User: The target is a putative pterin-4-alpha-carbinolamine dehydratase from bacteria.

Target sequence: MTIQPASDQHLQAFLNSHPHWTVHNQKLHGQWVFENFVQAFAFMTAVALTAEAANHHPDWSNQYQRVTIDLTTHEAGGITQRDFELAEQIDRIVDHFQQGK

Starting nanobody, numbered sequentially like the target: QVQLVESGGGLVQAGGSLRLSCAASGFTEVPYDMYWYRQAPGKEREWVAAILSGDDAAEYADSVKGRFTISRDNAKNTVYLQMNSLKPEDTAVYYCYVTDLPDYWGQGTQVTVSA

Folding the sequences together gives this model.
Amino acid sequence: MTIQPASDQHLQAFLNSHPHWTVHNQKLHGQWVFENFVQAFAFMTAVALTAEAANHHPDWSNQYQRVTIDLTTHEAGGITQRDFELAEQIDRIVDHFQQGK
Amino acid sequence: QVQLVESGGGLVQAGGSLRLSCAASGFTEVPYDMYWYRQAPGKEREWVAAILSGDDAAEYADSVKGRFTISRDNAKNTVYLQMNSLKPEDTAVYYCYVTDLPDYWGQGTQVTVSA
Repeated sequence: MTIQPASDQHLQAFLNSHPHWTVHNQKLHGQWVFENFVQAFAFMTAVALTAEAANHHPDWSNQYQRVTIDLTTHEAGGITQRDFELAEQIDRIVDHFQQGK
Repeated sequence: QVQLVESGGGLVQAGGSLRLSCAASGFTEVPYDMYWYRQAPGKEREWVAAILSGDDAAEYADSVKGRFTISRDNAKNTVYLQMNSLKPEDTAVYYCYVTDLPDYWGQGTQVTVSA
């Protein structure tokens, strides 16, 4: 079963309503700077568990209090509905950190 | 704390140009990804452009690609949006934005493009 990359219109609509995310190199791109490393790592731990449950995993990196996440569907060669869904789950995790701070 | 102040808006004829500025203050540590959004009355907010913190890579919405250029002066902690070949549909309040915890938005600057 071949999944297709999202249309330009669908991507634009997603970006309009999800300000944590932008597009870069055909990937959804988000960056967050946390108060300290412990908070950054806790965020990544929550994301890792969510990604594993969804069987869809980010390309990501961490440098001290900064976390960078890129989402794409490699087998489709671009951004798909699977990426939008994981991005929304990540946004909910981010909201929990904003409520606590 | 963090403040984002947009400026450079105004009234311009179609085909004209404006340069918007977003001055950022109150950031203590690292450069951030910075974005421009716009919102016309009665319409939903629209992402326009982004400049990324790592290598100043720029991304644009299809509706402005080739007409708008985003750039950054890290020494002044200021992001610019050069808007050329303006069209009436570009009329909106333009906001700069930084994702952080909590997220930061500027108050906006009005751009009006007359036919």

Model: Nothing here is measured in a lab, as both the structures and the effect of each swap come from a prediction model.

User: What does D103K do in the binder's CDR3?

Model: D103 hydrogen-bonds to Q98 on a target helix. With lysine, predicted affinity is much lower, and the model cannot place the binder reliably. Replacing a short acceptor with a long, positively charged donor probably disrupts that pairing.

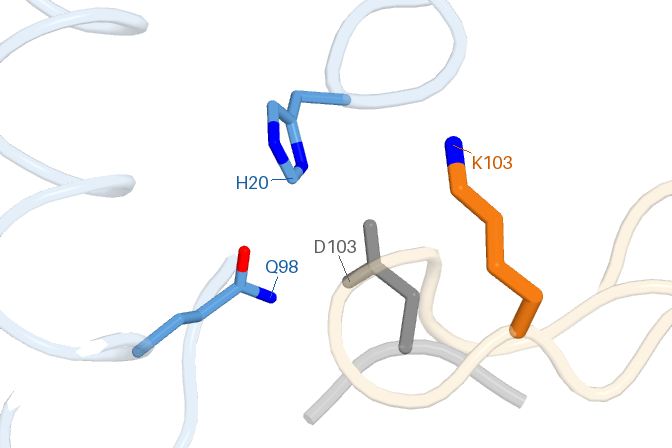
D103K overlaid on the earlier pose near target H20 and Q98, with the old side chain gray, the new one orange and target residues blue. Only one of the repeated predictions is pictured each time, with dashes for its possible hydrogen bonds; the text goes by what most predictions agree on, which may be fewer bonds.

User: How about S53G in CDR2?

Model: S53 hydrogen-bonds to Q31 on a target strand. Computed binding stays about level. Glycine makes no consistent contact, so the serine's bond seems dispensable. The working design keeps S53.

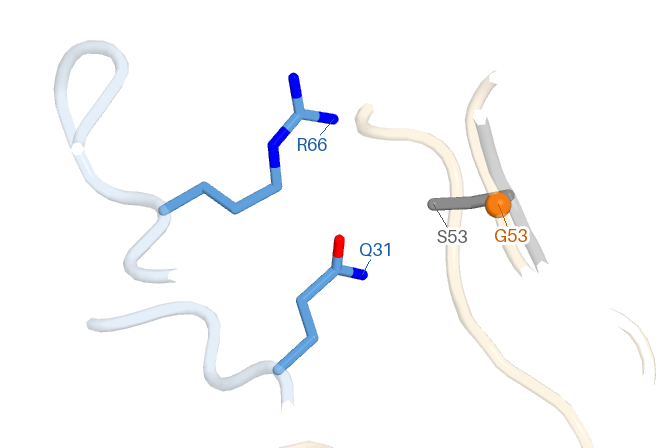
S53G beside target Q31 and R66.

User: And P102H in CDR3?

Model: P102 only grazes the target's Q98. The swap is predicted to weaken binding sharply, and no dependable pose emerges. So small a contact does not explain this, but proline restricts the backbone and may hold the loop in shape for its neighbors.

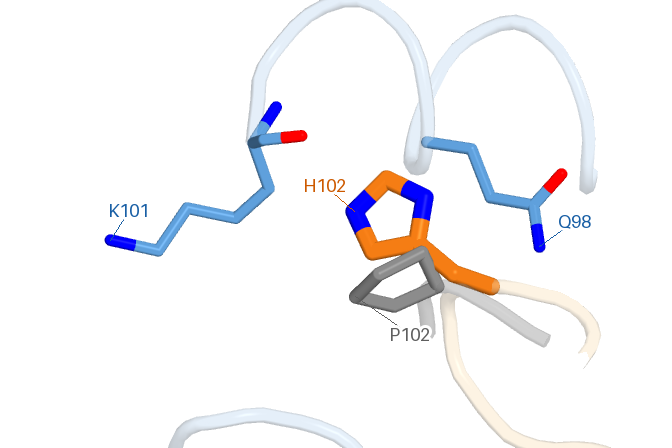
P102H overlaid on the earlier pose near target Q98 and K101.

User: What happens with L52R in CDR2?

Model: L52 rests against H24 and H29 on the target's strands. The result is a large predicted loss, with the binding mode left uncertain. Leucine can cover histidine rings with a compact nonpolar surface, whereas arginine likely brings too much length and an awkward charge.

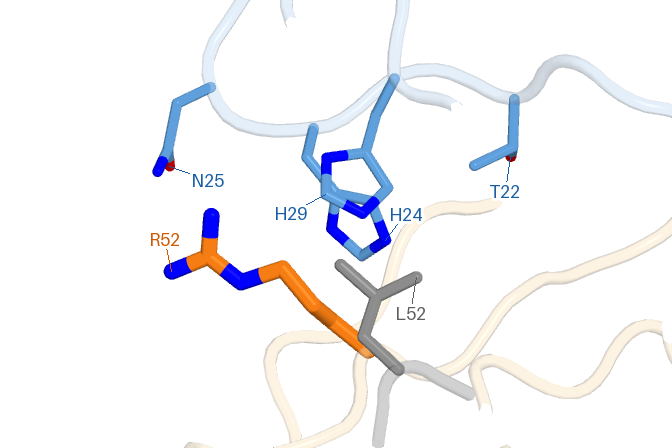
L52R among target T22, H24, N25 and H29.

User: What about Y32E in CDR1?

Model: Y32 leans on the target's V33. This variant is expected to be a far weaker binder, and its placement is unreliable. Valine offers a carboxylate no partner, so a charge beside it may be costly.

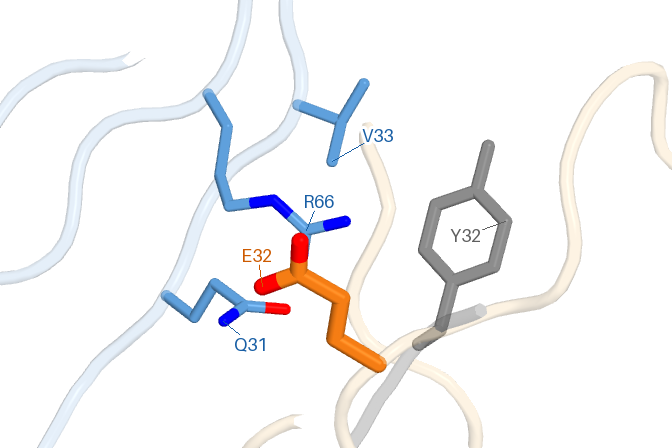
Y32E overlaid on the earlier pose near target Q31, V33 and R66.

User: How does L101Q fare in CDR3?

Model: L101 nestles against the target's F34 and Q98. Computed binding goes down steeply, and the model settles on no clear complex. Glutamine is similar in size but polar, which suggests that the spot beside the phenylalanine needs a hydrophobic side chain.

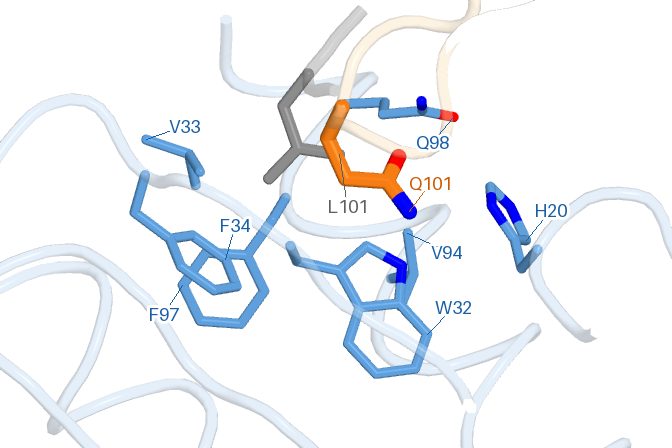
L101Q overlaid on the earlier pose near target W32, F34, V94, F97 and Q98.

User: What does D33A do in CDR1?

Model: The binder's D33 hydrogen-bonds to the target's H29 and lies against its Q31. Predicted affinity is far lower with alanine, with no trustworthy pose to inspect. A methyl group cannot bond to the histidine, which is a likely cause.

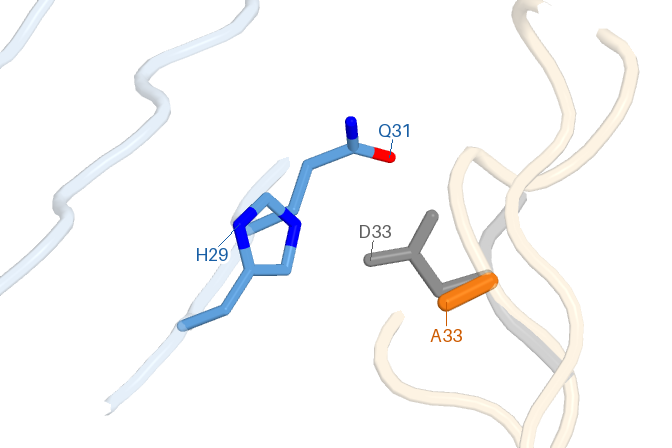
D33A overlaid on the earlier pose near target H29 and Q31.

User: And D33M?

Model: This replaces the same aspartate, the partner of target H29 and Q31. It too gives a large predicted loss and an unresolved placement. Methionine offers more packing surface than alanine, but that apparently cannot substitute for the polar bond.

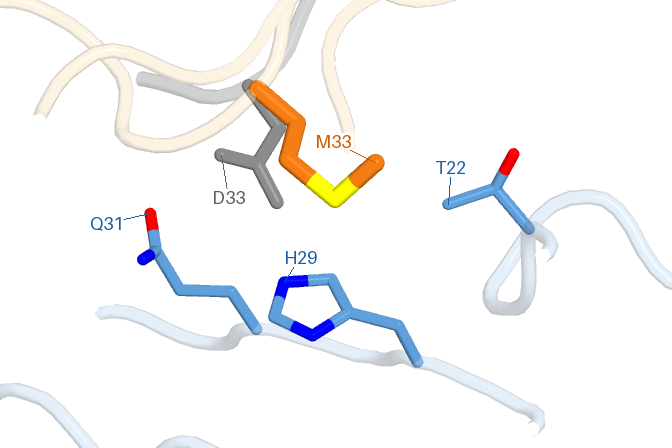
D33M overlaid on the earlier pose near target T22, H29 and Q31.

User: Back in CDR3, what about L101E?

Model: The leucine's neighbors on the target are again F34 and Q98. Glutamate is predicted to weaken binding greatly, leaving the pose in doubt. Neutral and charged polar groups fare alike here, probably because both must shed water to sit against a hydrophobic surface.

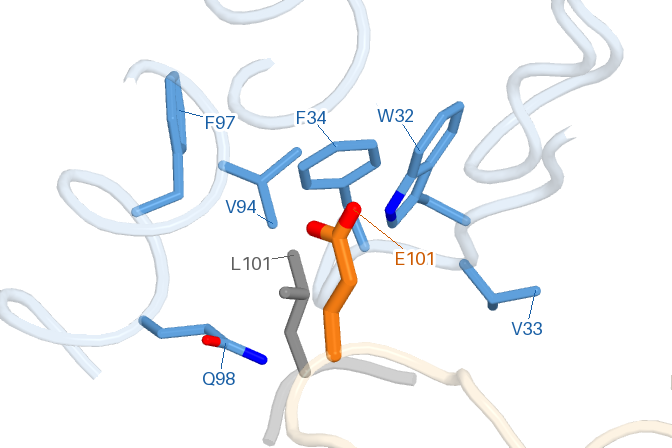
L101E overlaid on the earlier pose near target W32, F34, V94, F97 and Q98.

User: And L52E in CDR2?

Model: L52 covers the target's H24 and H29. Computed binding falls a long way, and no convincing arrangement is found. Glutamate can in principle pair with histidine, yet both charge signs lose here, pointing to nonpolar packing as the leucine's contribution.

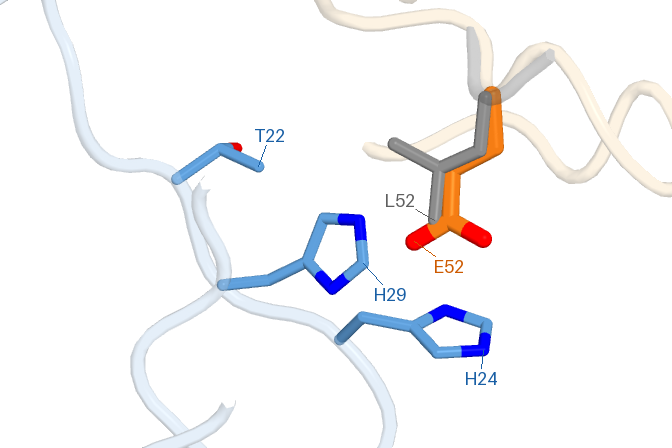
L52E beside target T22, H24 and H29.

User: What happens with D33Q?

Model: The aspartate bonds to target H29 and touches target Q31. With glutamine, the nanobody is expected to be a much weaker binder, without a well-defined pose. An amide can form hydrogen bonds, but this one is longer and uncharged, so polarity alone seems insufficient.

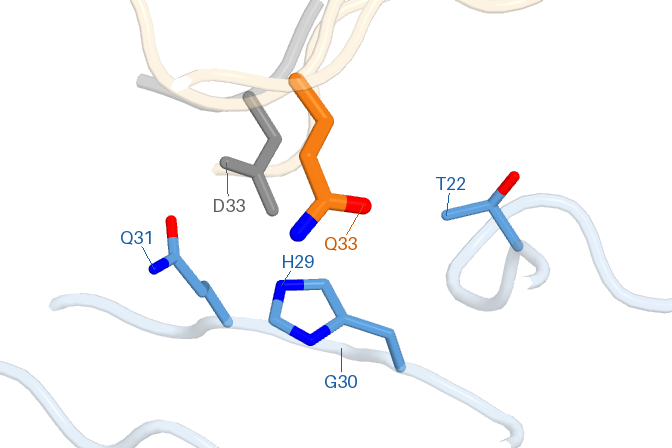
D33Q beside target T22, H29, G30 and Q31.

User: How about Y97M, at the base of CDR3?

Model: Y97 sits against P19 in a target loop. The predicted loss is large, and the binder's position becomes uncertain. Aromatic rings stack well on proline, and flexible methionine probably cannot reproduce that flat face.

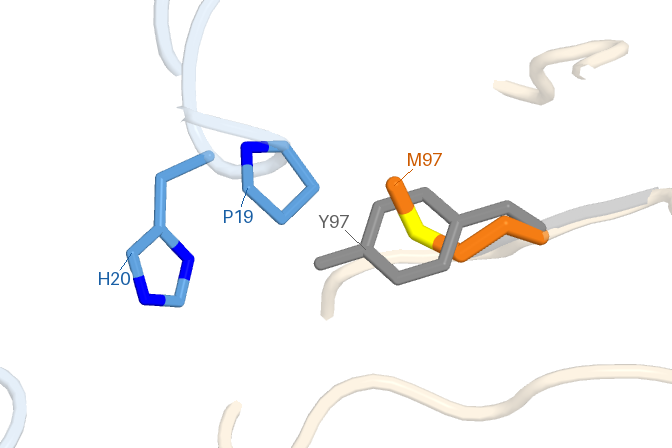
Y97M overlaid on the earlier pose near target P19 and H20.

User: What does D33S do?

Model: It puts a short hydroxyl in place of the carboxylate that meets target H29 and Q31. Predicted affinity is again much lower, with no reliable complex. Taken with alanine, methionine and glutamine, this suggests that aspartate's particular reach and charge matter. The starting sequence remains the working design.

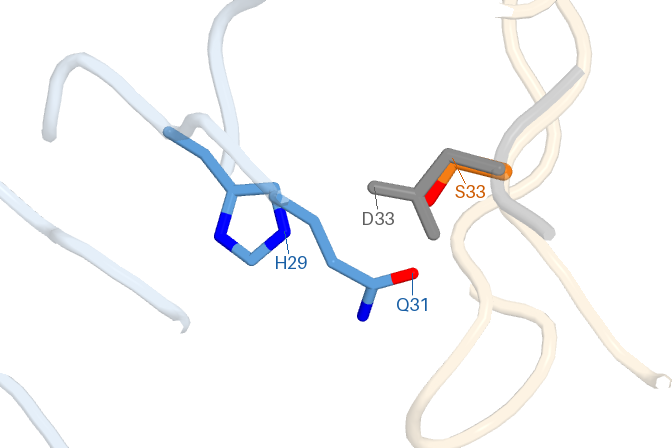
D33S overlaid on the earlier pose near target H29 and Q31.

User: And T99S in CDR3?

Model: T99 only brushes the target's H20, Q31 and W32. Computed binding goes up, and S99 now hydrogen-bonds to target H20. Dropping threonine's methyl group may let the hydroxyl turn toward the histidine. This variant becomes the working design.

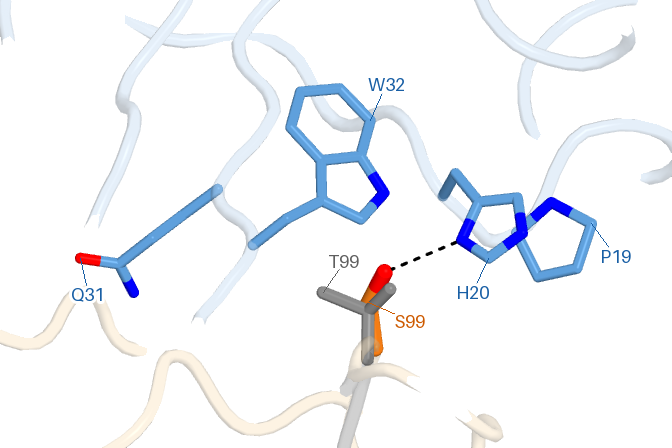
T99S among target P19, H20, Q31 and W32.

User: What about D100W next door?

Model: In the working design, D100 hydrogen-bonds to the backbone of target V33. Tryptophan is predicted to strengthen binding. It packs against that valine, while the binder's L101 gains a backbone-to-backbone hydrogen bond with the same residue and the binder's Y37 picks up contact with target N16. The ring likely covers the nonpolar valine while the loop still satisfies the strand's backbone. D100W is carried forward with T99S.

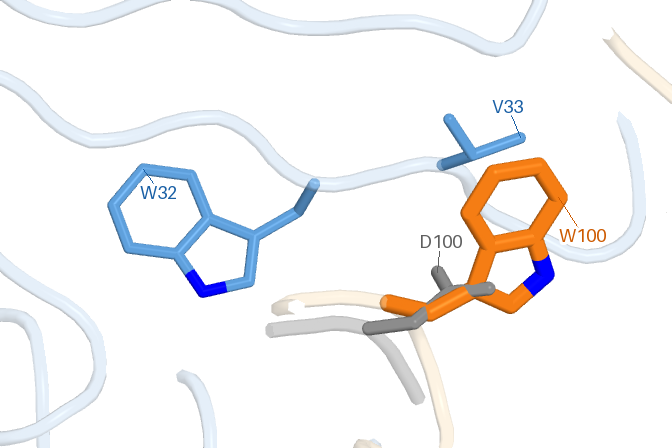
D100W beside target W32 and V33.

User: How does Y35T fare, at the end of CDR1?

Model: Y35 lies against T22 on a target strand. The swap brings a predicted gain, although T35 has no consistent target contact of its own. The binder's W47 now hydrogen-bonds to target T22, while binder E46 loses its contact with target N16 and binder D103 its contact with target H20. Removing the bulky ring may let the framework settle closer to the strand. Y35T joins the working design.

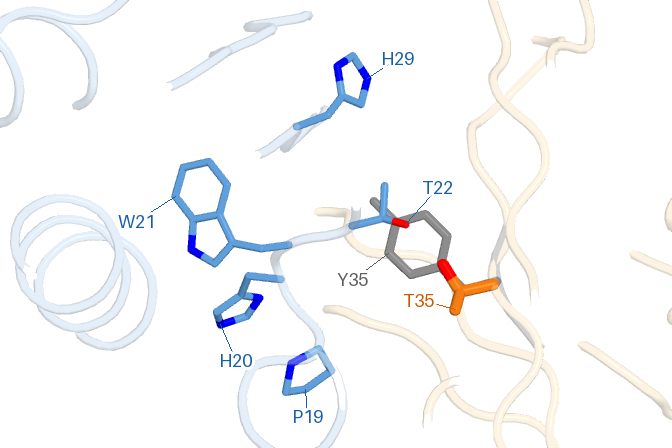
Y35T near target P19, H20, W21, T22 and H29.

User: What happens with S99W?

Model: S99 now hydrogen-bonds to both H20 and W32 of the target. Predicted affinity is lower with tryptophan. It keeps a bond to H20 and packs against target H20, W32, V33, F34 and V94, but loses the bond to W32. More contact is not necessarily a better fit: since serine also outdoes threonine, the site probably favors a small polar group. S99 stays.

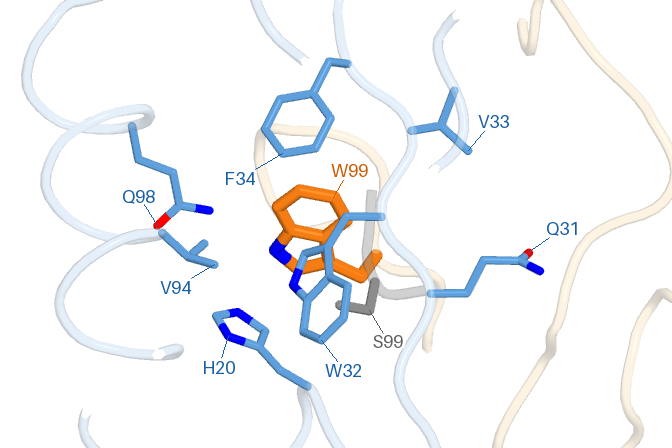
S99W among target H20, W32, V33, F34 and V94.

User: And Y32V in CDR1?

Model: In the working design, Y32 only skims the target's Q31 and R66. Computed binding is essentially unchanged, and valine skims the same residues. The ring seems unnecessary here. The earlier predicted loss with glutamate could reflect its charge, or the starting design, in which Y32 still leaned on target V33. The swap is not kept.

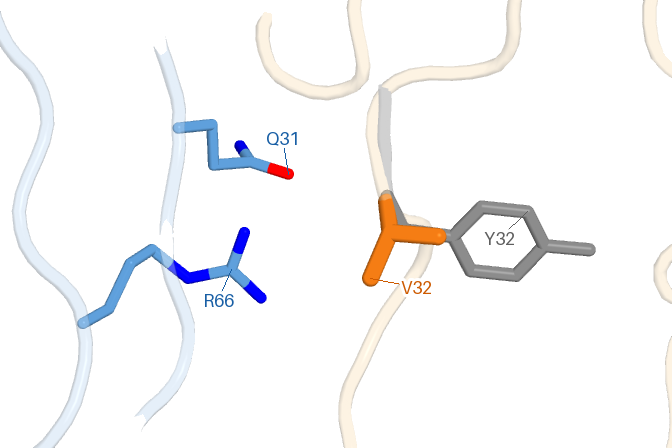
Y32V near target Q31 and R66.

User: What does E29F do in CDR1?

Model: E29 makes no lasting contact with the target. The variant is expected to be a weaker binder, though F29 also stays clear of it. Elsewhere, binder Y32 gains packing on target V33, and binder D33 a backbone hydrogen bond to target Q31. Meanwhile, binder R45 loses its bond to the backbone of target N16, and binder L101 its contact with target F97. The effect looks indirect, perhaps a shift in the pose, and the contacts do not settle its cause. E29 stays.

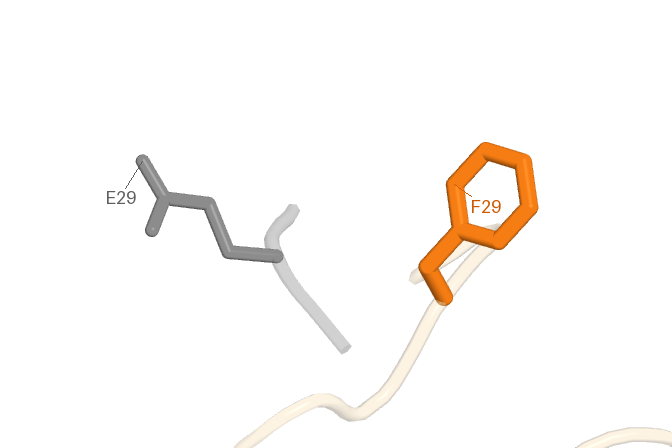
E29F with the old binder overlaid on the new pose and no target residue near enough to draw.

User: Which design comes out best overall?

Model: The one carrying Y35T+T99S+D100W. Its predicted affinity is much higher than the starting nanobody's, and its interface is modelled with confidence.

Final sequence: QVQLVESGGGLVQAGGSLRLSCAASGFTEVPYDMTWYRQAPGKEREWVAAILSGDDAAEYADSVKGRFTISRDNAKNTVYLQMNSLKPEDTAVYYCYVSWLPDYWGQGTQVTVSA

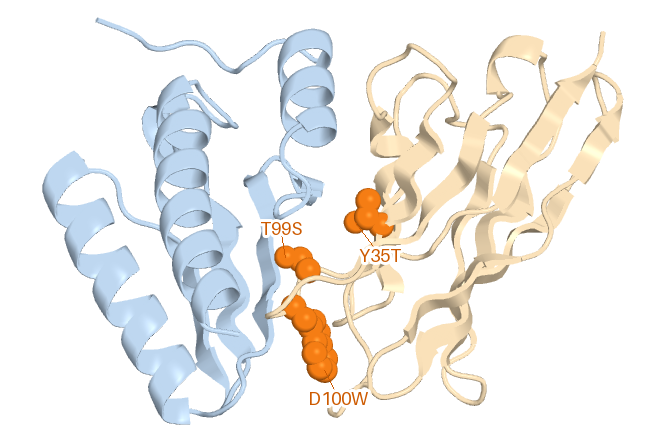
The whole final complex, with the target pale blue, the binder pale orange and the side chains of Y35T+T99S+D100W as orange spheres.

User: What does this target want from a binder?

Model: In CDR3, the predictions favor a small hydroxyl at 99, bonding to target H20 and W32, and a tryptophan at 100 over target V33. They favor hydrophobic leucine at 101, which in the final model packs against target W32, F34, V94, F97 and Q98 and pairs its backbone with target V33. The binder's Y97 meets target P19 and H20, and P102 and D103 are worth keeping, though their replacements are tested only in the starting design.

Along the target's strands, the predictions favor aspartate at binder position 33 for target H29, and leucine at 52 against target H24 and H29. Threonine is preferred to tyrosine at 35, apparently leaving room for the binder's W47 to reach target T22. The binder's Y37, R45 and W47 also meet the target helix around L15 and N16, and its E59 bonds to target H24, but no swap tests these.

The predictions argue against charge at binder position 52, polar groups at 101, bulk at 99 and giving up the aspartate at 33. They also disfavor glutamate at 32, methionine at 97, histidine at 102, lysine at 103 and phenylalanine at 29. Glycine at 53 and valine at 32 are each tolerated where tried, with no predicted gain.